Designing a minibinder against a Bacillales polyketide cyclase / dehydrase and lipid transport protein

The binder covers a largely hydrophobic patch on its target, a polyketide cyclase / dehydrase and lipid transport protein from Bacillales. A helical stretch there displays leucines, prolines and two tryptophans, with a loop alongside and lysines at the edges.

The target sequence: MPIKQYHFETNWQFEADIEQIWGLINEFNYGDWWKGLDSKRIGESSVKIGVGDRFKLFFHTKLPYQLSFESEVVKVNSPTYLEIKAFGELEGSGIWKLSQKGSITHVQCIWNVNSNKKWMNTLAPLLRPAFVWNHNQVMNEGAKGISDSLGVRLVSL

The starting binder, 63 residues long: QFDFDDEDADEFDLEEFAENEDFDPDELEEMIAFLRYVLRNLNGLFSPKVKRAIAKILRILRR

Computed backbone of the complex, before any changes:
């Protein structure tokens, strides 16, 4: 895999109805519940995510650097599937898949991105584990953010 | 799910890095802050060999 390319799969399980989880993901205000991630809507929009909607994301992580990129929604099948394309300092695609069995909702997030940040790519041969660690911290904060925001149990990360 | 080891440290060419280092001041500031953070807070992710390589990179950047 090219040194600037990253593939992440994250799986969360919540004791919650799928519509509760989807409602948070289908909002444009990720900064309200996802510590370390801010988002801003680009252009005029409805309350929920639809195809063609765009937003800018800013990572404000524990690591002392920032990343930003734009996302555009390319496919939405409420409440189970959201696909975005990303461009900017991260370039590629992201997919959210949700399913519910009984009282448990499973959330899968799949990221396939290239970094376009010069110094990160220069240091990646040595320091890729720190960048991977940071992604995992961001995703753990997302899971905690959902659990705290909805008052539902996070069954597993 | 990430899994890097000392073999990745062996592949990092410090002389090439020093010869080709050309970052603007904002990038240098981020790099230095990041590397210091890693040594202080993430030392458990890396072997002593990788940590020594990080320290050498910091000296190059602060020259």
């Amino acid at each position: 895999m090219p040194i600037k390319q990253y593939h992440f799969e994250t799986n969360w399980q919540f004791e919650a109805d799928i519509e509760q989880i989807w409602g948070l993901i289908n909002e444009f205000n990720y900064g309200d519940w996802w510590k370390g991630l801010d988002s801003k809507r680009i252009g005029e929009s409805s309350v929920k995510i639809g195809v063609g909607d765009r937003f800018k994301l800013f990572f404000h992580t524990k690591l002392p650097y920032q990343l930003s990129f734009e996302s555009e929604v390319v496919k939405v099948n409420s409440p189970t599937y959201l696909e975005i394309k990303a461009f900017g300092e991260l370039e590629g695609s992201g997919i959210w898949k949700l399913s519910q069995k009984g009282s448990i909702t499973h959330v899968q997030c799949i990221w396939n991105v290239n970094s376009n940040k010069k110094w990160m790519n220069t240091l990646a041969p040595l320091l890729r584990p720190a960048f991977v660690w940071n992604h995992n911290q961001v995703m753990n904060e997302g899971a905690k953010g959902i659990s705290d925001s909805l008052g539902v149990r996070l069954v597993s990360l | 799910q990430f899994d890097f080891d000392d073999e990745d440290a062996d592949e990092f060419d410090l002389e090439e890095f020093a010869e080709n280092e050309d970052f603007d001041p904002d990038e240098l500031e981020e790099m230095i802050a990041f590397l210091r953070y890693v040594l202080r807070n993430l030392n458990g992710l890396f072997s002593p060999k990788v940590k020594r390589a990080i320290a050498k990179i910091l000296r190059i950047l602060r020259r």

All structures and shifts in binding described here are computed rather than measured. Each candidate is made from the best design so far, the parent, and compared with it.

Does E30R/Y37R push the binder's affinity up or down? Prediction: down, and by a lot. In the parent, Glu30 on the third helix forms a salt bridge with target Lys117 and hydrogen bonds with target Trp119 and the Gln66 backbone. Arg30 loses them all, while Arg37 stays against the target loop and bonds to its Lys62 backbone. Reversing a charge beside a lysine is a plausible cause, though the two changes are not separated.

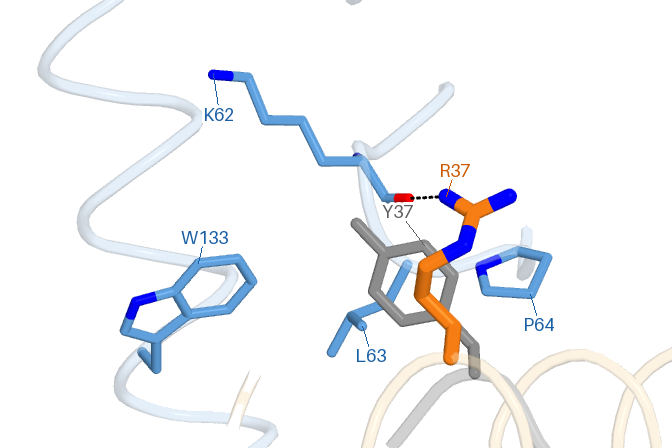
Y37R beside target Lys62, Leu63, Pro64 and Trp133, with the old side chain gray, the new one orange and target residues blue. These views use one predicted model apiece and draw its polar contacts as dashes; only those that persist from model to model count as bonds in the text.

Which better describes Y37A, a stronger binder than the parent or a weaker one? Prediction: neither; it binds about equally. The binder's tyrosine lies against target Lys62, Leu63 and Pro64. Alanine reaches only Pro64, while binder Leu42 picks up target Leu63, so the ring appears dispensable.

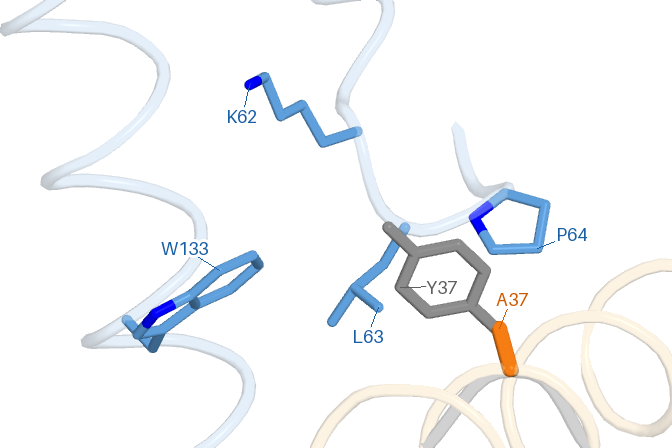
Y37A with target Lys62, Leu63, Pro64 and Trp133.

How would you rate F12L/L45E/V50A: better, worse or equivalent? Prediction: a worse binder. Leu12 keeps target Leu126 but gives up Leu123 and Pro125, Glu45 leaves target Trp133, and Ala50 only grazes target Leu126. All three changes withdraw nonpolar surface from a greasy patch, which probably accounts for the decline.

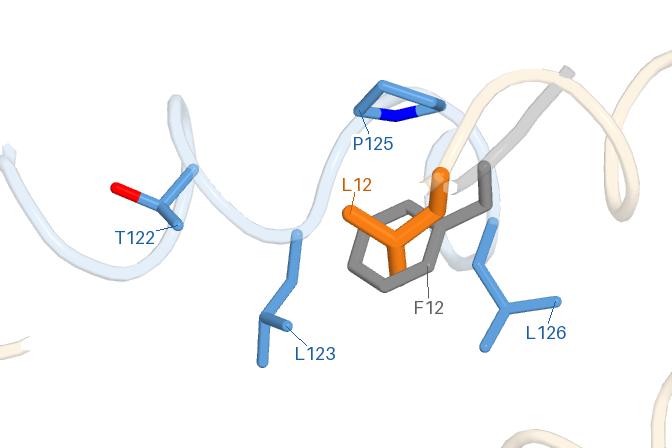
F12L with target Thr122, Leu123, Pro125 and Leu126.

Does F23E/Y37L/L45V leave binding unchanged? Prediction: no, binding goes down. The binder's Phe23, in a loop, covers target Lys118, Trp119 and Thr122, whereas glutamate merely brushes the lysine despite its opposite charge. Leu37 moves from the target loop to Trp133, which binder Val45 no longer holds. Losing the ring at 23 may matter, but the blame cannot be divided.

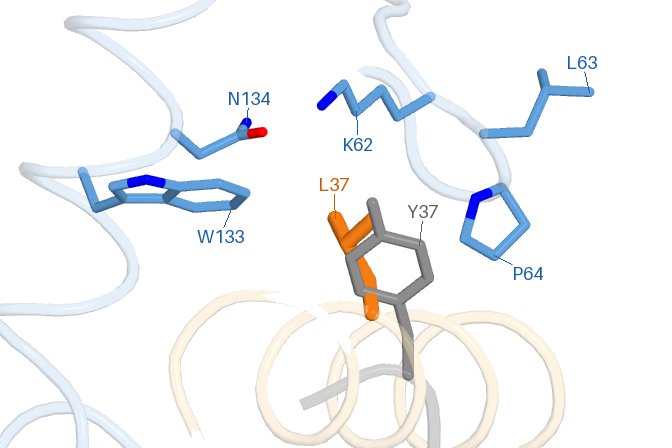
Y37L with target Lys62, Leu63, Pro64, Trp133 and Asn134.

Might F4V/F12V/A33Y be expected to bind more poorly? Prediction: yes, much more poorly. Val4 retains target Pro129 but loses Arg128, and Val12 retains target Pro125 but loses Leu123 and Leu126. Tyr33 meets only target Pro64, as alanine does, so its bulk seems a poor trade for the two lost rings.

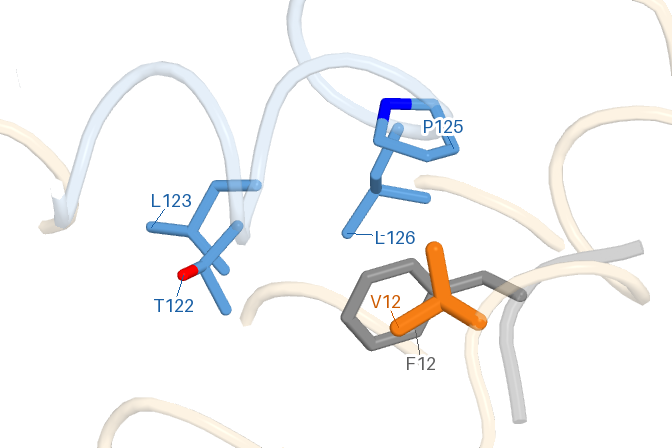
F12V with target Thr122, Leu123, Pro125 and Leu126.

Which way do you think E30Y moves affinity? Prediction: down. Tyrosine just skims target Pro64 and replaces none of the glutamate's bonds to target Lys117, Trp119 and Gln66. Binder Glu27 also slips off target Trp119. As a lone change, this suggests that the polar network is useful.

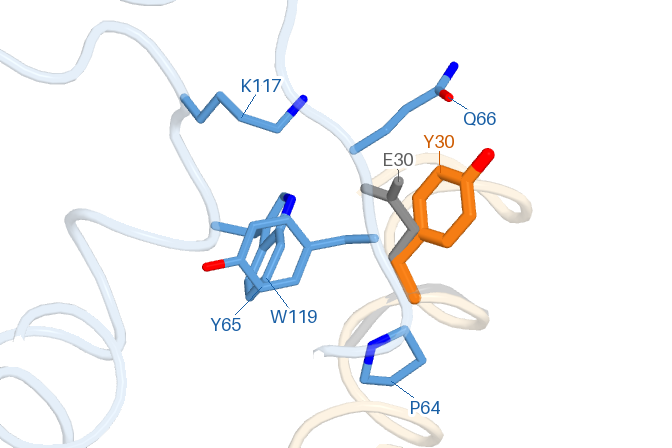
E30Y with target Pro64, Tyr65, Gln66, Lys117 and Trp119.

Is F4Q/E30Y a stronger binder than the parent, or a weaker one? Prediction: neither; it is roughly equivalent. The Glu30 network disappears again, and Gln4 abandons target Arg128 and Pro129. The contacts do not explain why the pair fares better than E30Y alone, but losing Glu30 evidently need not always carry a cost.

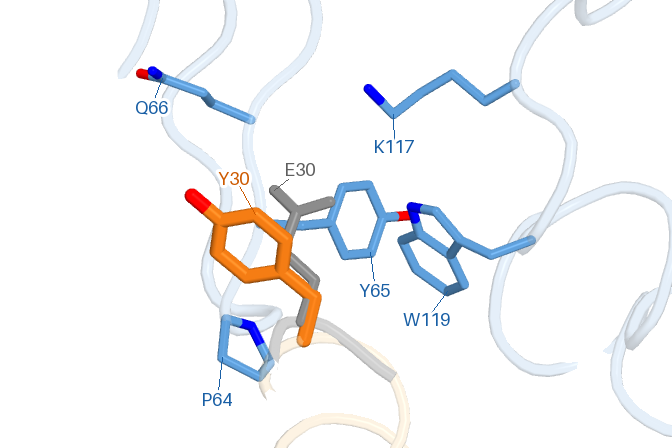
E30Y near target Pro64, Tyr65, Gln66, Lys117 and Trp119.

Evaluate L42T: better, worse or equivalent? Prediction: a worse binder. Leu42, on the third helix, rests against target Trp133, while threonine finds no lasting partner. Binder Glu27 and Phe34 also lose target Trp119 and Leu123, respectively. Threonine is probably too short and polar to cover the tryptophan ring.

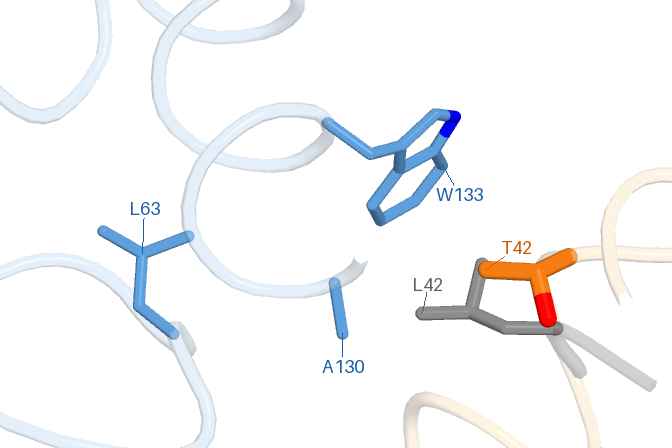
L42T with target Leu63, Ala130 and Trp133.

Does binding stay the same with F2M/F23Y? Prediction: yes, essentially unchanged. Met2 lets go of target Pro129 and Val132. Tyr23 keeps a ring against target Lys118 and Trp119 and now hydrogen bonds to Thr122. These differences may be small, or they may cancel.

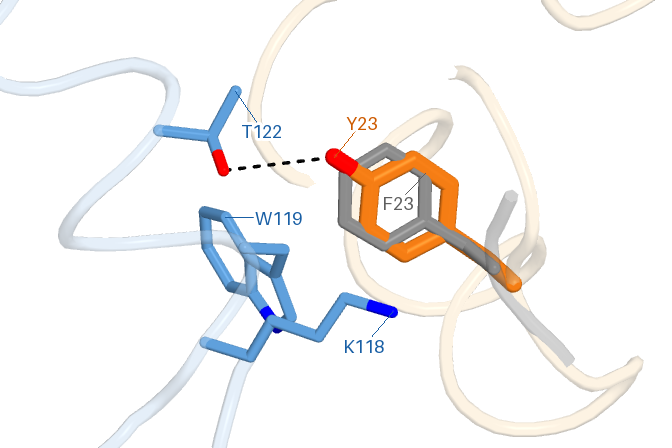
F23Y with target Lys118, Trp119 and Thr122.

Should we expect poorer binding from E30S/L42F? Prediction: yes, poorer binding. Phe42 adds target Leu63 and Ala130 to its Trp133 contact, although binder Leu45 loses that tryptophan. Ser30 still touches target Trp119 but has neither the salt bridge nor the hydrogen bonds. The extra packing apparently fails to offset the losses.

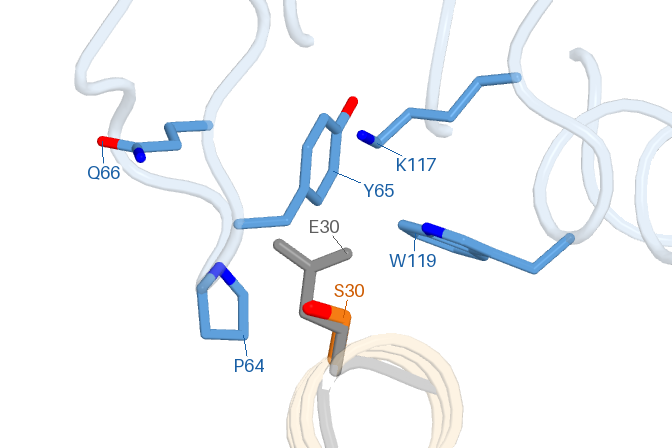
E30S with target Pro64, Tyr65, Gln66, Lys117 and Trp119.

Would you say L35K/L45V/V50F raises affinity or lowers it? Prediction: it lowers it sharply. In the parent these three positions meet target Leu123, Trp133 and Leu126, respectively. The candidate cannot be placed reliably on the target, so there are no new contacts to read. A charge among leucines, a shorter reach at 45 and crowding at 50 are only possible explanations.

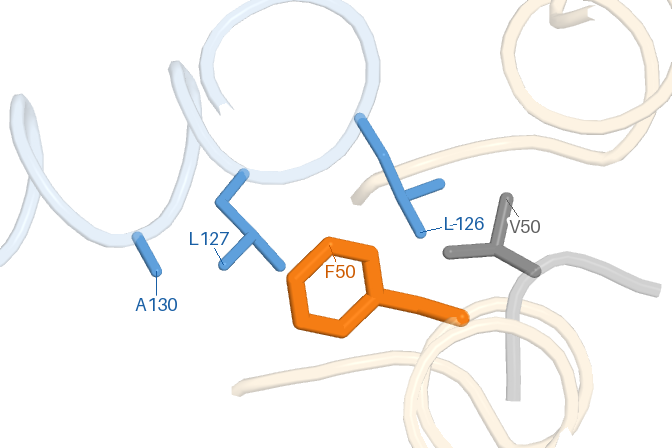
V50F with target Leu126, Leu127 and Ala130.

Is F12Y/F17Y/Y37I better described as stronger or weaker than the parent? Prediction: a weaker binder. Tyr12 loses the phenylalanine's hold on target Leu123, Pro125 and Leu126, Tyr17 stays on target Thr122, and Ile37 drops target Lys62. Binder Asp22 and Phe23 lose contacts too. A hydroxyl may be unwelcome in the nonpolar site at 12, although that change is not isolated.

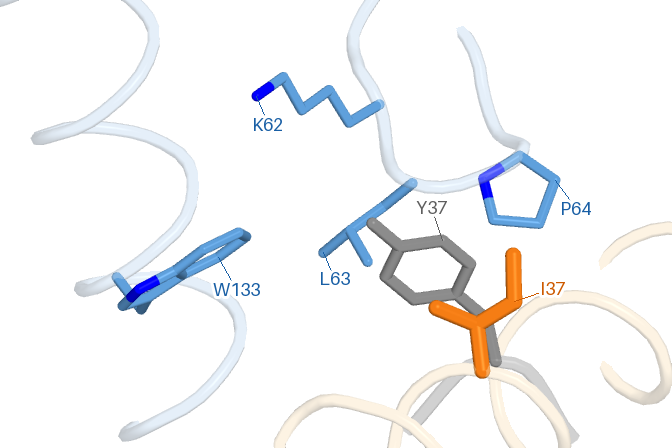
Y37I with target Lys62, Leu63, Pro64 and Trp133.

What is your verdict on F34V: better, worse or equivalent? Prediction: a better binder. Phe34, on the third helix, reaches widely across target Leu63, Tyr65, Trp119, Leu123, Leu127, Ala130 and Phe131. Valine touches just Pro64, Tyr65 and Trp119 on the target, but binder Leu35 and Val38 now meet target Leu127. The smaller side chain may let the helix settle more comfortably, so a long list of contacts need not mean a good fit. This candidate becomes the parent.

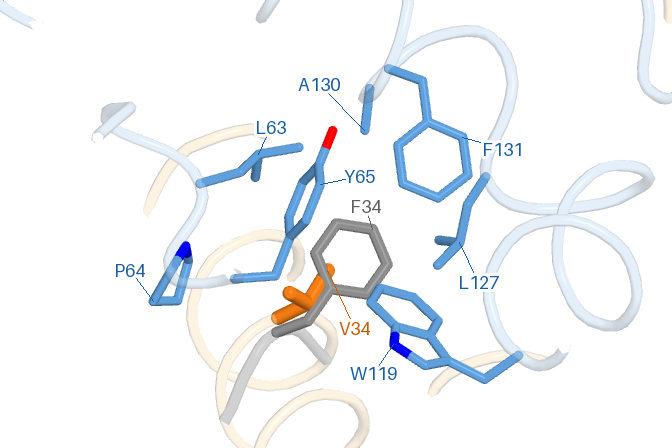
F34V with target Leu63, Pro64, Tyr65, Trp119, Leu127, Ala130 and Phe131.

Does A9L leave binding where it is? Prediction: yes, about unchanged. Both side chains, on the first helix, only graze target Leu126, and binder Ala53 loses its contact with that leucine. Added hydrophobic bulk seems to offer little when it scarcely reaches the target.

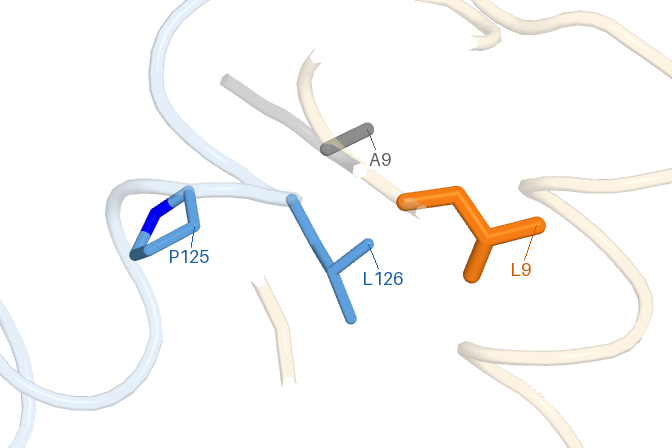
A9L with target Pro125 and Leu126.

Might F23Y on its own bind more poorly? Prediction: no; binding should be similar. Here tyrosine keeps target Trp119 but not Lys118 or Thr122. An aromatic ring against the tryptophan may be the main requirement at this position.

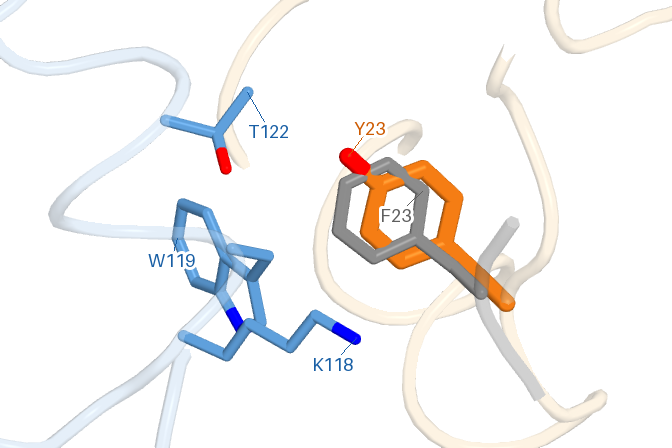
F23Y beside target Lys118, Trp119 and Thr122.

In your view, does E21L/I54Q send affinity up or down? Prediction: up. Gln54, on the fourth helix, preserves the isoleucine's contact with target Leu127 and adds a hydrogen bond to the Leu126 backbone. Position 21 has no steady partner before or after, but neighboring Asp22 gains a salt bridge with target Lys118. Even a greasy surface offers backbone groups to an amide, though either change could be responsible. Both join F34V in the parent.

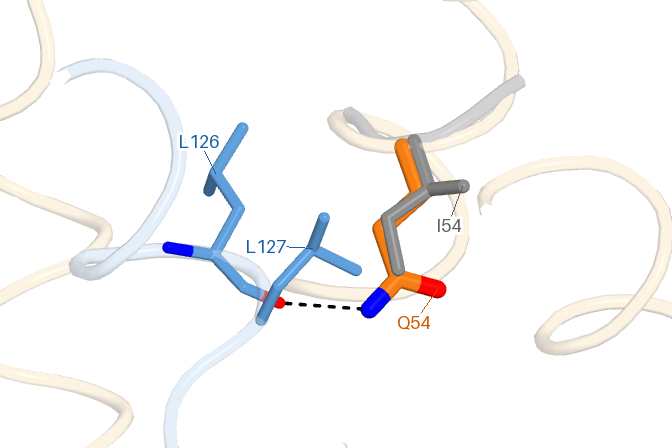
I54Q with target Leu126 and Leu127.

Which fits D5Q/D8M/E19A, a stronger binder or a weaker one? Prediction: a stronger binder. Met8 takes over the aspartate's contact with target Pro125, Gln5 eases away from target Pro129, and position 19 remains off the interface. Methionine plausibly suits a proline ring better than a carboxylate does, and shedding negative charge may help, but the contacts single out no cause. All three changes are carried forward.

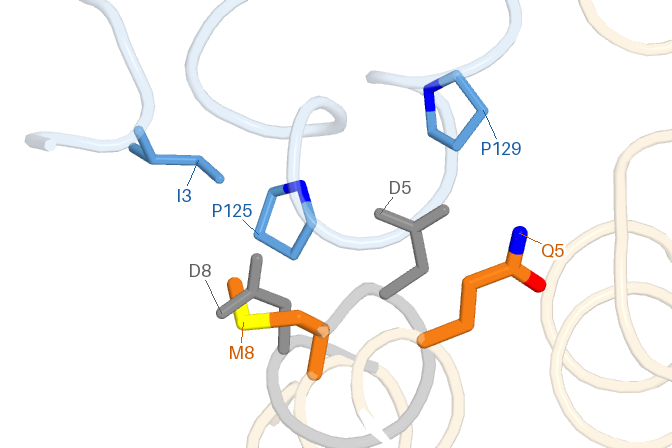
D8M and D5Q with target Ile3, Pro125 and Pro129.

How does F23Y/L45V/F46R compare: better, worse or equivalent? Prediction: a far worse binder. Phe46, in a binder loop, sits against target Leu127, Pro129 and Ala130, and arginine holds none of them. Binder Val45 and Leu42 both lose target Trp133, while Tyr23 keeps its site and bonds to target Thr122. Since F23Y is tolerated in an earlier parent, suspicion falls on the changes at 45 and 46.

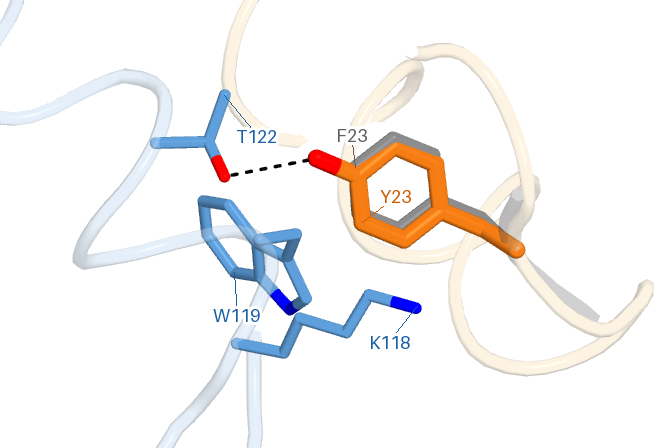
F23Y near target Lys118, Trp119 and Thr122.

Is binding unchanged by A18D/Y37F/L45M? Prediction: yes, near enough. Position 18 stays clear of the target, and Phe37 matches the tyrosine's contacts in this parent, target Lys62, Leu63, Pro64 and Trp133. Met45 keeps target Trp133 and adds Pro129. Both interface changes preserve nonpolar packing, which probably explains the tolerance.

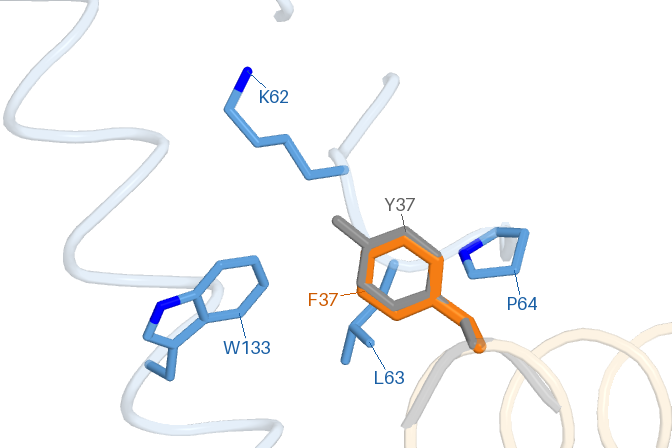
Y37F with target Lys62, Leu63, Pro64 and Trp133.

The best design overall is D5Q/D8M/E19A/E21L/F34V/I54Q. It is predicted to bind far better than the starting design, and its interface is modelled with confidence.

Its sequence: QFDFQDEMADEFDLEEFAANLDFDPDELEEMIAVLRYVLRNLNGLFSPKVKRAQAKILRILRR

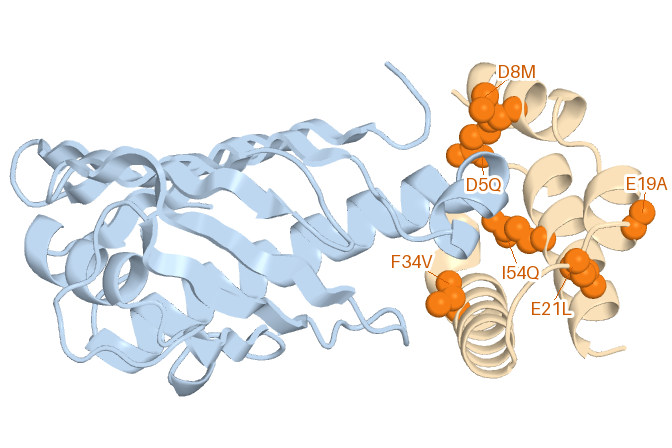
The whole final complex, with the target pale blue, the binder pale orange and side chains that differ from the start as orange spheres.

So what does this target want from a binder? The predictions favor nonpolar cover for its helical stretch: Phe12 on target Pro125 and Leu126, an aromatic ring at 23 on target Trp119, Leu42 and a leucine or methionine at 45 on target Trp133, and Phe46 on target Leu127, Pro129 and Ala130. At binder position 34 they prefer valine to phenylalanine, while 37 tolerates even alanine.

They also favor well-placed polar groups, generally Glu30 facing target Lys117, and Gln54 at the target Leu126 backbone. Support for Gln54, like that for Met8, comes only alongside other changes that remove acidic residues. They disfavor candidates that shrink the side chains at 12, 42, 45 and 46 or make them polar or charged, although among these only position 42 is tested alone.